Q: A phenylalanine on one helix lies in a hydrophobic patch flanked by charged residues. That is our site on protein translation factor SUI1 homolog, from Mesangiospermae, and the binder is an antibody Fv.

The target sequence is MSDLDIQIPTAFDPFSEANAGDSGAAAGSKDYVHVRIQQRNGRKSLTTVQGLKKEFSYNKILKDLKKEFCCNGTVVQDPELGQVIQLQGDQRKNVSNFLVQAGIVKKEHIKIHGF

The starting design is VH: EVQLQQSGAELVKPGASVKLSCTASGFSRKIRLAHWVKQRPEQGLEWIGRIIVLLDDTKYDPKFQGKATITADTSSNTAYLQLSSLTSEDTAVYYCARMLEEDYWGQGTTLTVSS VL: DIVLTQSQKFMSTSVGDRVSVTCKASQNIGSYLAWYQQKPGQSPKALIYSASSRYSGVPDRFTGSGSGTDFTLTISNVQSEDLAEYFCQQSYSEVYTFGGGTKLEIK

In silico complex, binder last:
Amino acid sequence: MSDLDIQIPTAFDPFSEANAGDSGAAAGSKDYVHVRIQQRNGRKSLTTVQGLKKEFSYNKILKDLKKEFCCNGTVVQDPELGQVIQLQGDQRKNVSNFLVQAGIVKKEHIKIHGF
Amino acid sequence: EVQLQQSGAELVKPGASVKLSCTASGFSRKIRLAHWVKQRPEQGLEWIGRIIVLLDDTKYDPKFQGKATITADTSSNTAYLQLSSLTSEDTAVYYCARMLEEDYWGQGTTLTVSS
Amino acid sequence: DIVLTQSQKFMSTSVGDRVSVTCKASQNIGSYLAWYQQKPGQSPKALIYSASSRYSGVPDRFTGSGSGTDFTLTISNVQSEDLAEYFCQQSYSEVYTFGGGTKLEIK
């Protein structure tokens, strides 16, 4: 049984990054992928990945992430965020490297939070 | 050390097709992203397209739509560039590359299209 | 396609000099620009990504600058091994493009 049934906390504000851009450097792009850590009381942390292109197969991506990192994971549907990948543990660096090396996210479009 | 090993030089007649290959070798590195780049004498570098291997997702420069087809085979760790309806304008050196954080380039494959 | 223009096709310099290779984009591409070096008979090699960040192992005499539409690769204290062609490349679009190249000759 996966312990990744926990939803993303409501304190999470997906729009705090959307309009920030790097002060005119983004050339109008607002499609960032956000990699975050969620701490849980008495449980292992969760890594969340939000903002991948919706036409990509999240299930294929998740399957490879779980195999590569030997961790549990799930895709959850959020009414405001759309599909979000959740991984057990602090996988922020691992998933960020994977997504960039696979060409799924450009290095300049990925933001890693909460170090 | 990781290397991208490209297939050997090709001499082909106009109107034919050719399939060039690019294999990741060395340590157990998986081919996850491949770009193809054309270089004609005196013409510089032209980006053809790329494949996100996990997703089988390709993107091409419009100039190469219908000319180039990029595929990959994970079991052989190999990416392919197929060029169809060859003309003298296709005579060039063709490179495969990983152009993001990991700057790896193959040695190039010389294609000569001649009667 | 986003057009990248390198207005000087050839440049000549001497060891120890400082040279600048320019690249102008046909539209605002933010900082999504890379610089490549290609020595005679070799495959291209990346020097700079994100307009100003050096790849690992690239000497700090190579400096990238600019954003938006105007970009510059500066080579200070030019060495004889810097004989190469230099290309800019944009990754703002999903369709990448290269500049036409600037051949640097060392006297």

How should I read the results?

A: Every structure and binding outcome here is computed, and none is measured. Each step is compared with the parent, the best design so far. Binder residues carry H: for the heavy chain or L: for the light, and target residues have no prefix. Numbering runs sequentially along each chain.

Q: The first substitution is H:R32H, in CDR-H1. What happens?

A: H:Arg32 forms a salt bridge with Glu68 and rests against Phe98 and Ala102. With histidine, predicted binding is reduced. The ring keeps only the Ala102 contact. H:Lys30 also loses its bridge to Glu68, while H:Arg29 gains one and hydrogen bonds to Gln101. Histidine is shorter and mostly neutral, and this rearrangement apparently cannot replace the original arginine's combination of charge and packing.

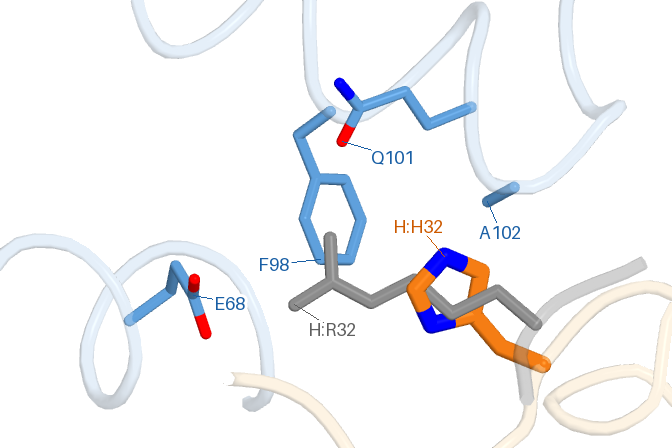
H:R32H beside Glu68, Phe98 and Ala102, with the old side chain in gray, the new one in orange and target residues in blue. Dashes in these pictures mark polar contacts in a single prediction; the description keeps to bonds found in a majority of the models.

Q: What about H:L54F, in CDR-H2?

A: H:Leu54 nestles among the helical residues Ile61, Asp64 and Phe98. Predicted binding is sharply reduced. No reliable arrangement of the complex emerges, so there are no new contacts to inspect. A rigid aromatic ring may be too bulky for this space.

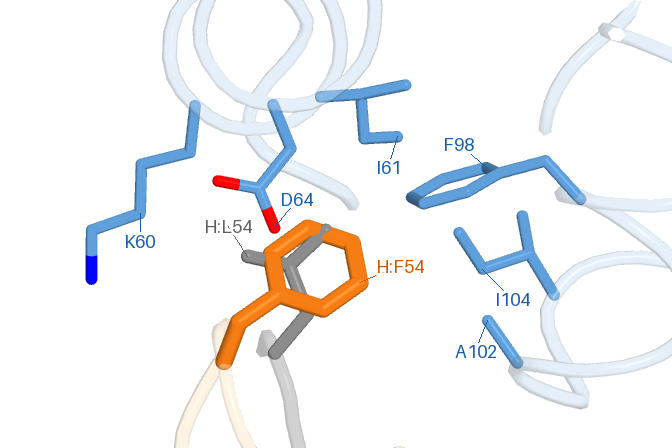
H:L54F with Ile61, Asp64 and Phe98 of the target.

Q: How does H:L33T fare in CDR-H1?

A: H:Leu33 covers Ala102 and Gly103, where a helix gives way to a loop. Threonine reduces predicted binding. It only grazes Gln101 and Ala102, and the H:Lys30 bridge to Glu68 goes. Alanine and glycine offer little side chain to meet, so the binder probably has to supply the reach.

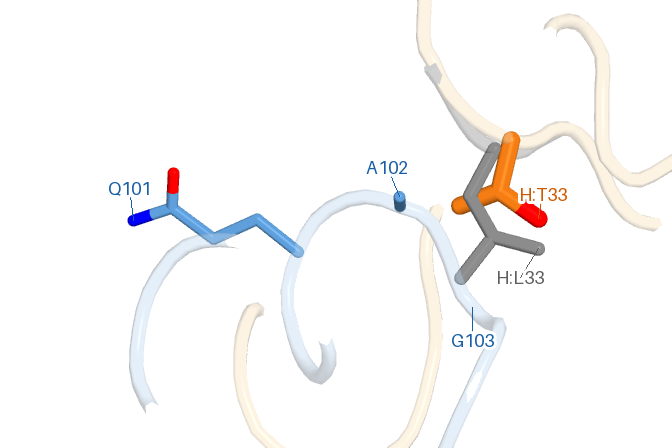
H:L33T near Gln101, Ala102 and Gly103.

Q: On the light chain, what does L:Y32T do?

A: L:Tyr32, in CDR-L1, lies against Glu108 and His109 and hydrogen bonds to the histidine. Predicted binding is essentially unchanged, so the parent stays. Threonine touches only Glu108. The H:Lys30 bridge disappears, as do the contacts of framework residue L:Tyr49 with Lys107, which suggests that these lost interactions carry little weight.

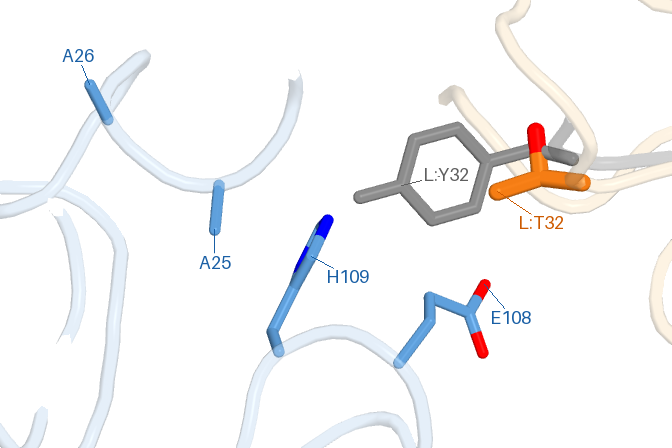
L:Y32T alongside Glu108 and His109.

Q: And L:G30F, in the same loop?

A: L:Gly30 has no consistent contact with the target. This step leaves predicted binding about level and is not kept. Phenylalanine meets the target's Gly28 and the binder shifts, losing the H:Lys30 bridge and the L:Tyr49 hydrogen bond to Lys107. The added contact may simply offset what the shift costs.

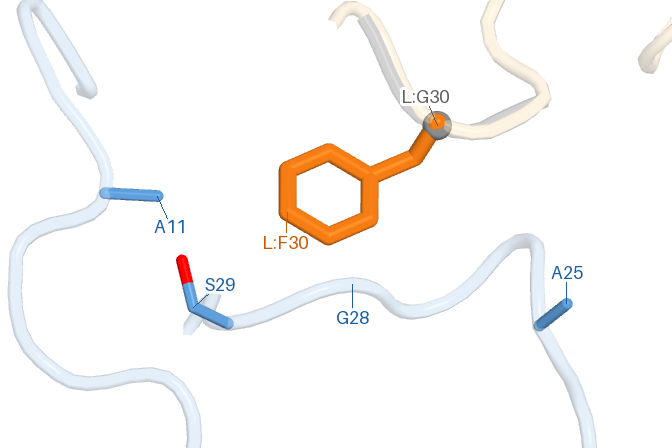
L:G30F near Ala25, Gly28 and Ser29, with the old binder laid onto the new pose.

Q: What comes of L:Y92E, in CDR-L3?

A: L:Tyr92 leans on Ala27, hydrogen bonds to its backbone, and makes a backbone hydrogen bond with Lys106. There is no appreciable change in predicted binding, and tyrosine stays. Glutamate merely brushes Lys106, and L:Tyr49 lets go of Lys107, while H:Arg98 gains a hydrogen bond to the Gln101 backbone. The Ala27 contact seems dispensable, or else the new bond compensates.

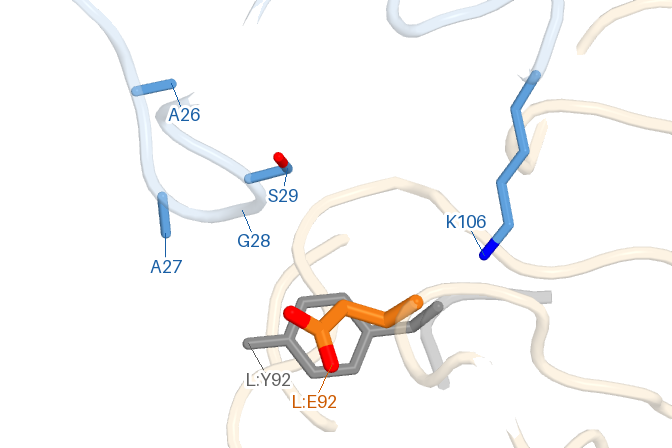
L:Y92E with Ala27, Gly28 and Lys106.

Q: Back in CDR-H2, what is the result of H:L55F?

A: H:Leu55 fits against Phe56, Lys60 and Ile61. The substitution greatly reduces predicted binding, and the antibody can no longer be placed with confidence. Both side chains are hydrophobic, so the likely problem is the ring's size or flat shape.

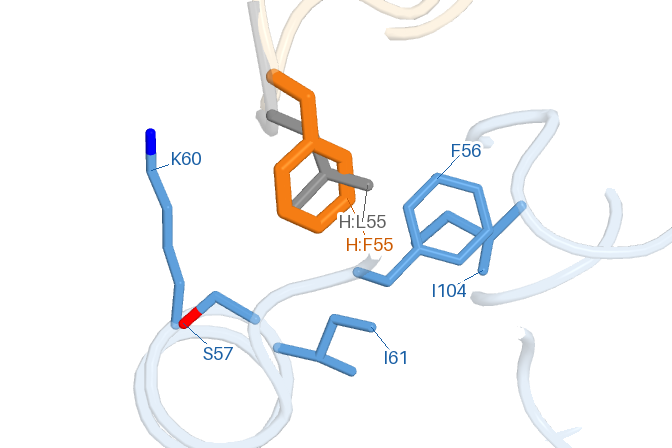
H:L55F beside Phe56, Lys60 and Ile61.

Q: What about H:L54T, next door?

A: The parent's H:Leu54 contacts Ile61, Asp64 and Phe98. Predicted binding is improved, and this design becomes the parent. Threonine sits against Ile61, Asp64 and Ile104 and adds a hydrogen bond to Asp64. It plausibly suits this mixed surface by offering a methyl group to the isoleucines and a hydroxyl to the acid. The H:Lys30 bridge is lost here too, so it appears unnecessary.

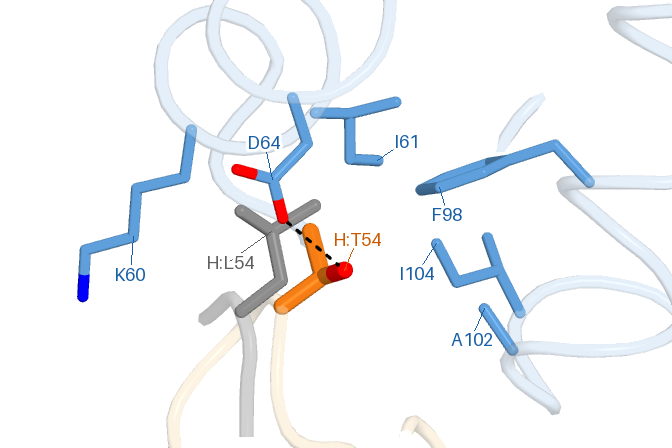
H:L54T among Ile61, Asp64, Phe98 and Ile104.

Q: On that parent, how does H:L33S turn out?

A: H:Leu33 still spans Ala102 and Gly103. Predicted binding holds roughly steady, and leucine is retained. Serine touches Ala102 and hydrogen bonds to the Gln101 backbone. Nearby, H:Ile52 gains contacts with Ala102 and Ile104, and H:Thr54 trades Ile61 for Phe98. The hydrogen bond, which H:Thr33 lacks, may repay the lost reach, although the two variants have different parents.

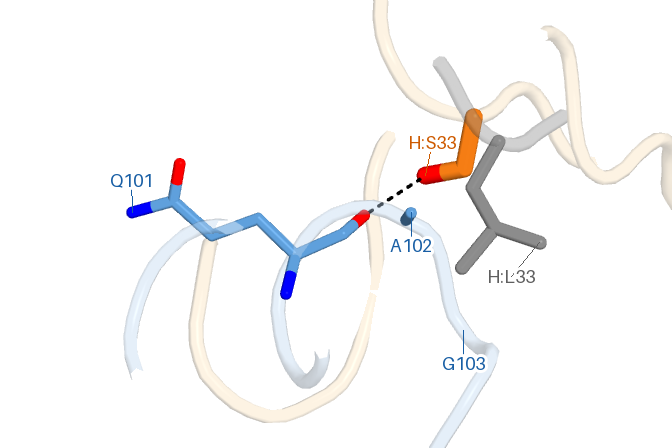
H:L33S next to Gln101, Ala102 and Gly103.

Q: What does H:E101D do in CDR-H3?

A: In this parent, H:Glu101 lies against Val100 and Lys107. With aspartate, predicted binding is much the same, so it is not adopted. The shorter acid forms a salt bridge with Lys107. The target's Gln101 gains contacts with H:Arg98 and H:Leu100 and loses one with H:Glu102. Either acid seems acceptable beside this lysine.

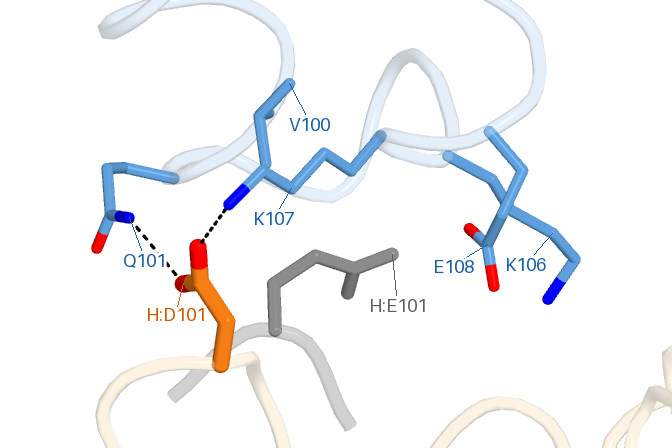
H:E101D with Val100, Gln101 and Lys107 of the target.

Q: And L:I29V, in CDR-L1?

A: L:Ile29 makes no lasting contact with the target. Predicted binding is effectively unchanged, and the parent stands. Valine makes none either, so removing one carbon probably goes unnoticed at the interface.

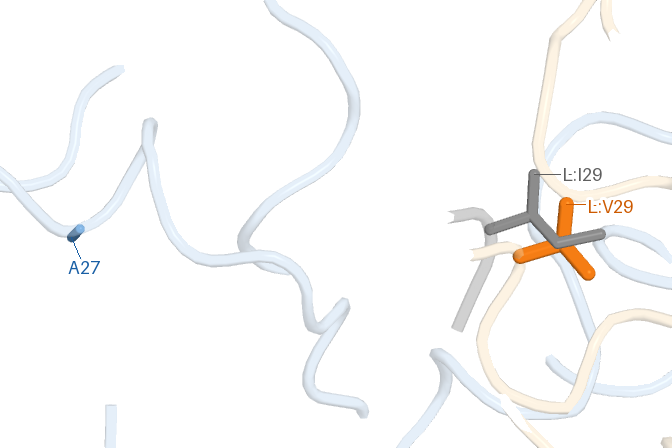
L:I29V shown with the target's Ala27.

Q: How about H:E101K?

A: This again replaces the glutamate touching Val100 and Lys107. Predicted binding is strongly reduced, with no dependable model of the complex. A positive charge near Lys106 and Lys107 would be expected to repel them. Since aspartate is tolerated, charge probably matters more here than exact length.

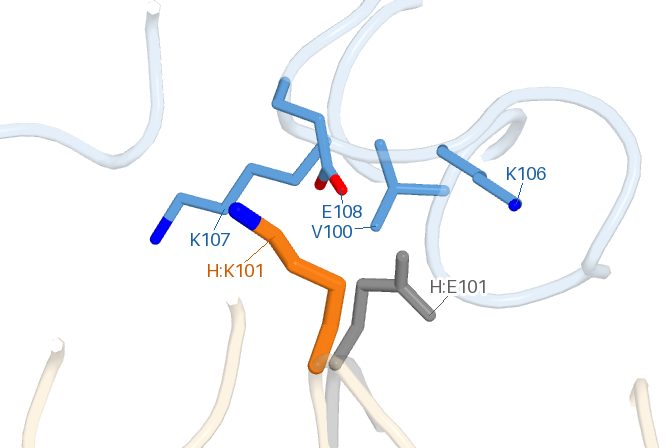
H:E101K near Val100, Lys106, Lys107 and Glu108, with the variant laid onto the earlier design's pose.

Q: What follows from L:I29Y?

A: L:Ile29, as before, has no regular partner on the target. Tyrosine leaves predicted binding about where it is and is not carried forward. Even this larger side chain finds no steady contact, suggesting that the position lies outside the working interface.

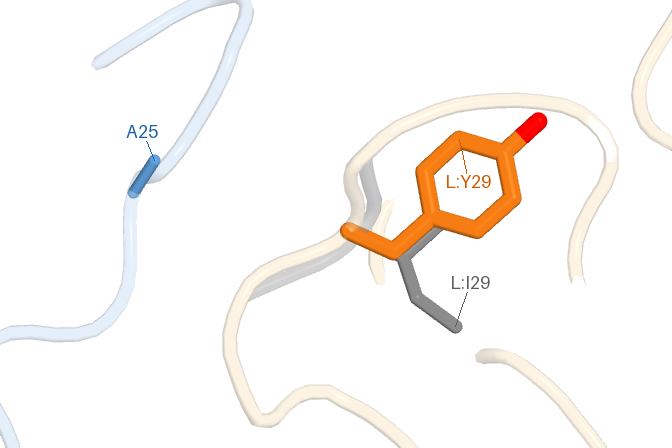
L:I29Y shown with Ala25, with the old binder laid onto the new pose.

Q: What happens with L:S91D, in CDR-L3?

A: L:Ser91 makes a backbone hydrogen bond with Lys106. Aspartate improves predicted binding and joins H:Thr54 in the new parent. It preserves that bond and adds a salt bridge to the same lysine. It also brings negative charge close to Glu108, but the attraction apparently outweighs the repulsion.

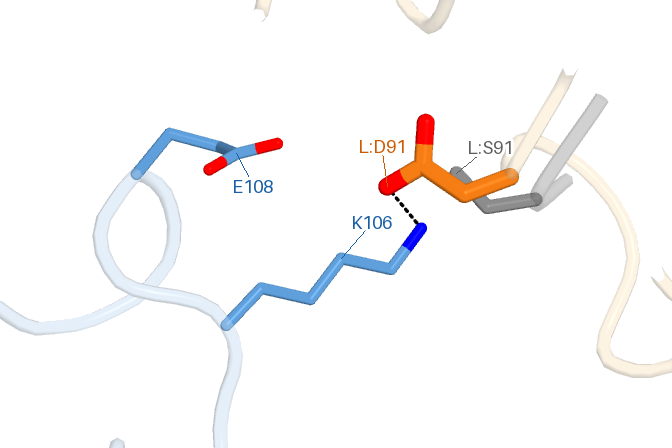
L:S91D with Lys106 and Glu108.

Q: How does H:L55N fare?

A: H:Leu55 now rests on Phe56, Ser57 and Ile61. Predicted binding is heavily reduced, and no trustworthy bound structure results. Asparagine is close to leucine in shape but polar, so it probably makes a poor partner for Phe56 and Ile61. Together with the phenylalanine result, this suggests that both shape and hydrophobicity count here.

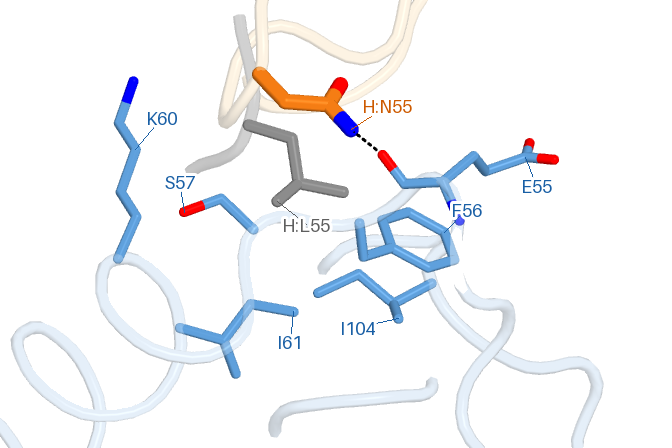
H:L55N beside Phe56, Ser57 and Ile61.

Q: And H:L33V?

A: H:Leu33 again lies across Ala102 and Gly103. With valine, predicted binding is reduced, so leucine remains. Valine keeps only Ala102, although H:Thr54 gains a contact with Ile104. Like threonine at this position, it is short and branches near the backbone, and it seems to offer neither leucine's reach nor serine's compensating hydrogen bond.

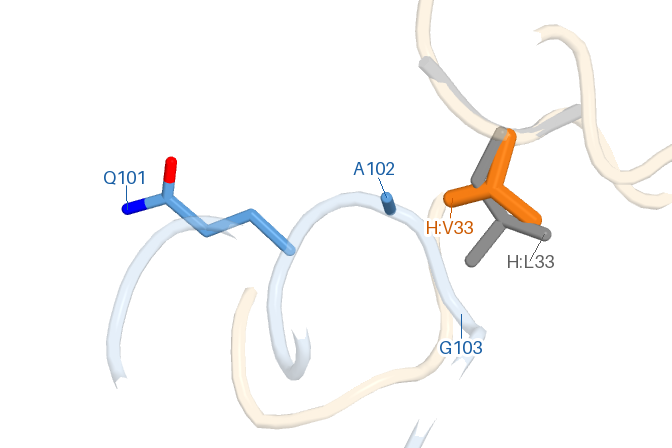
H:L33V near Gln101, Ala102 and Gly103.

Q: Which design is best overall?

A: The one carrying H:L54T and L:S91D. Its predicted binding is greatly improved over the start, although confidence in the modelled interface is moderate.

Its sequence is VH: EVQLQQSGAELVKPGASVKLSCTASGFSRKIRLAHWVKQRPEQGLEWIGRIIVTLDDTKYDPKFQGKATITADTSSNTAYLQLSSLTSEDTAVYYCARMLEEDYWGQGTTLTVSS VL: DIVLTQSQKFMSTSVGDRVSVTCKASQNIGSYLAWYQQKPGQSPKALIYSASSRYSGVPDRFTGSGSGTDFTLTISNVQSEDLAEYFCQQDYSEVYTFGGGTKLEIK

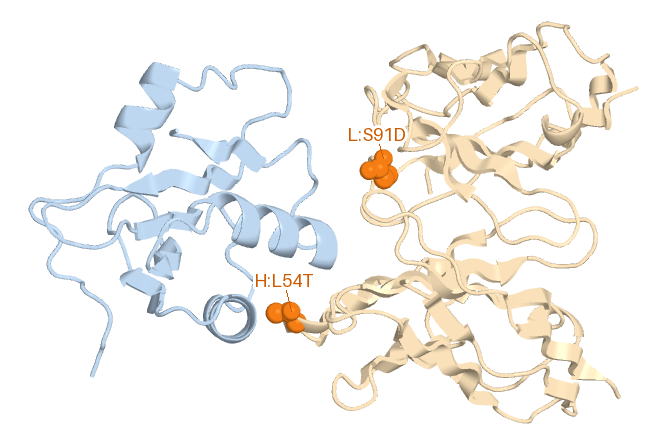
The whole final complex, with the target in pale blue, the binder in pale orange, and the side chains from H:L54T and L:S91D as orange spheres.

Q: So what does this target want from a binder?

A: On the helices, the predictions favor a long positive side chain, H:Arg32, to pair with Glu68 and cover Phe98, and a small hydrogen bond donor, H:Thr54, beside Asp64. They favor an aliphatic H:Leu55 against Phe56 and Ile61, and H:Leu33 over Ala102 and Gly103, with serine a tolerated alternative to the latter. On the lysine-bearing loop they favor acids: L:Asp91 for Lys106, and glutamate or aspartate at H:101. L:Glu94 also pairs with Lys53, though no step tests it.

The substitutions at L:29, L:30, L:32 and L:92 make little predicted difference. The predictions argue against histidine at H:32, threonine or valine at H:33 and, most strongly, phenylalanine at H:54 or H:55, a polar amide at H:55, and a positive charge at H:101.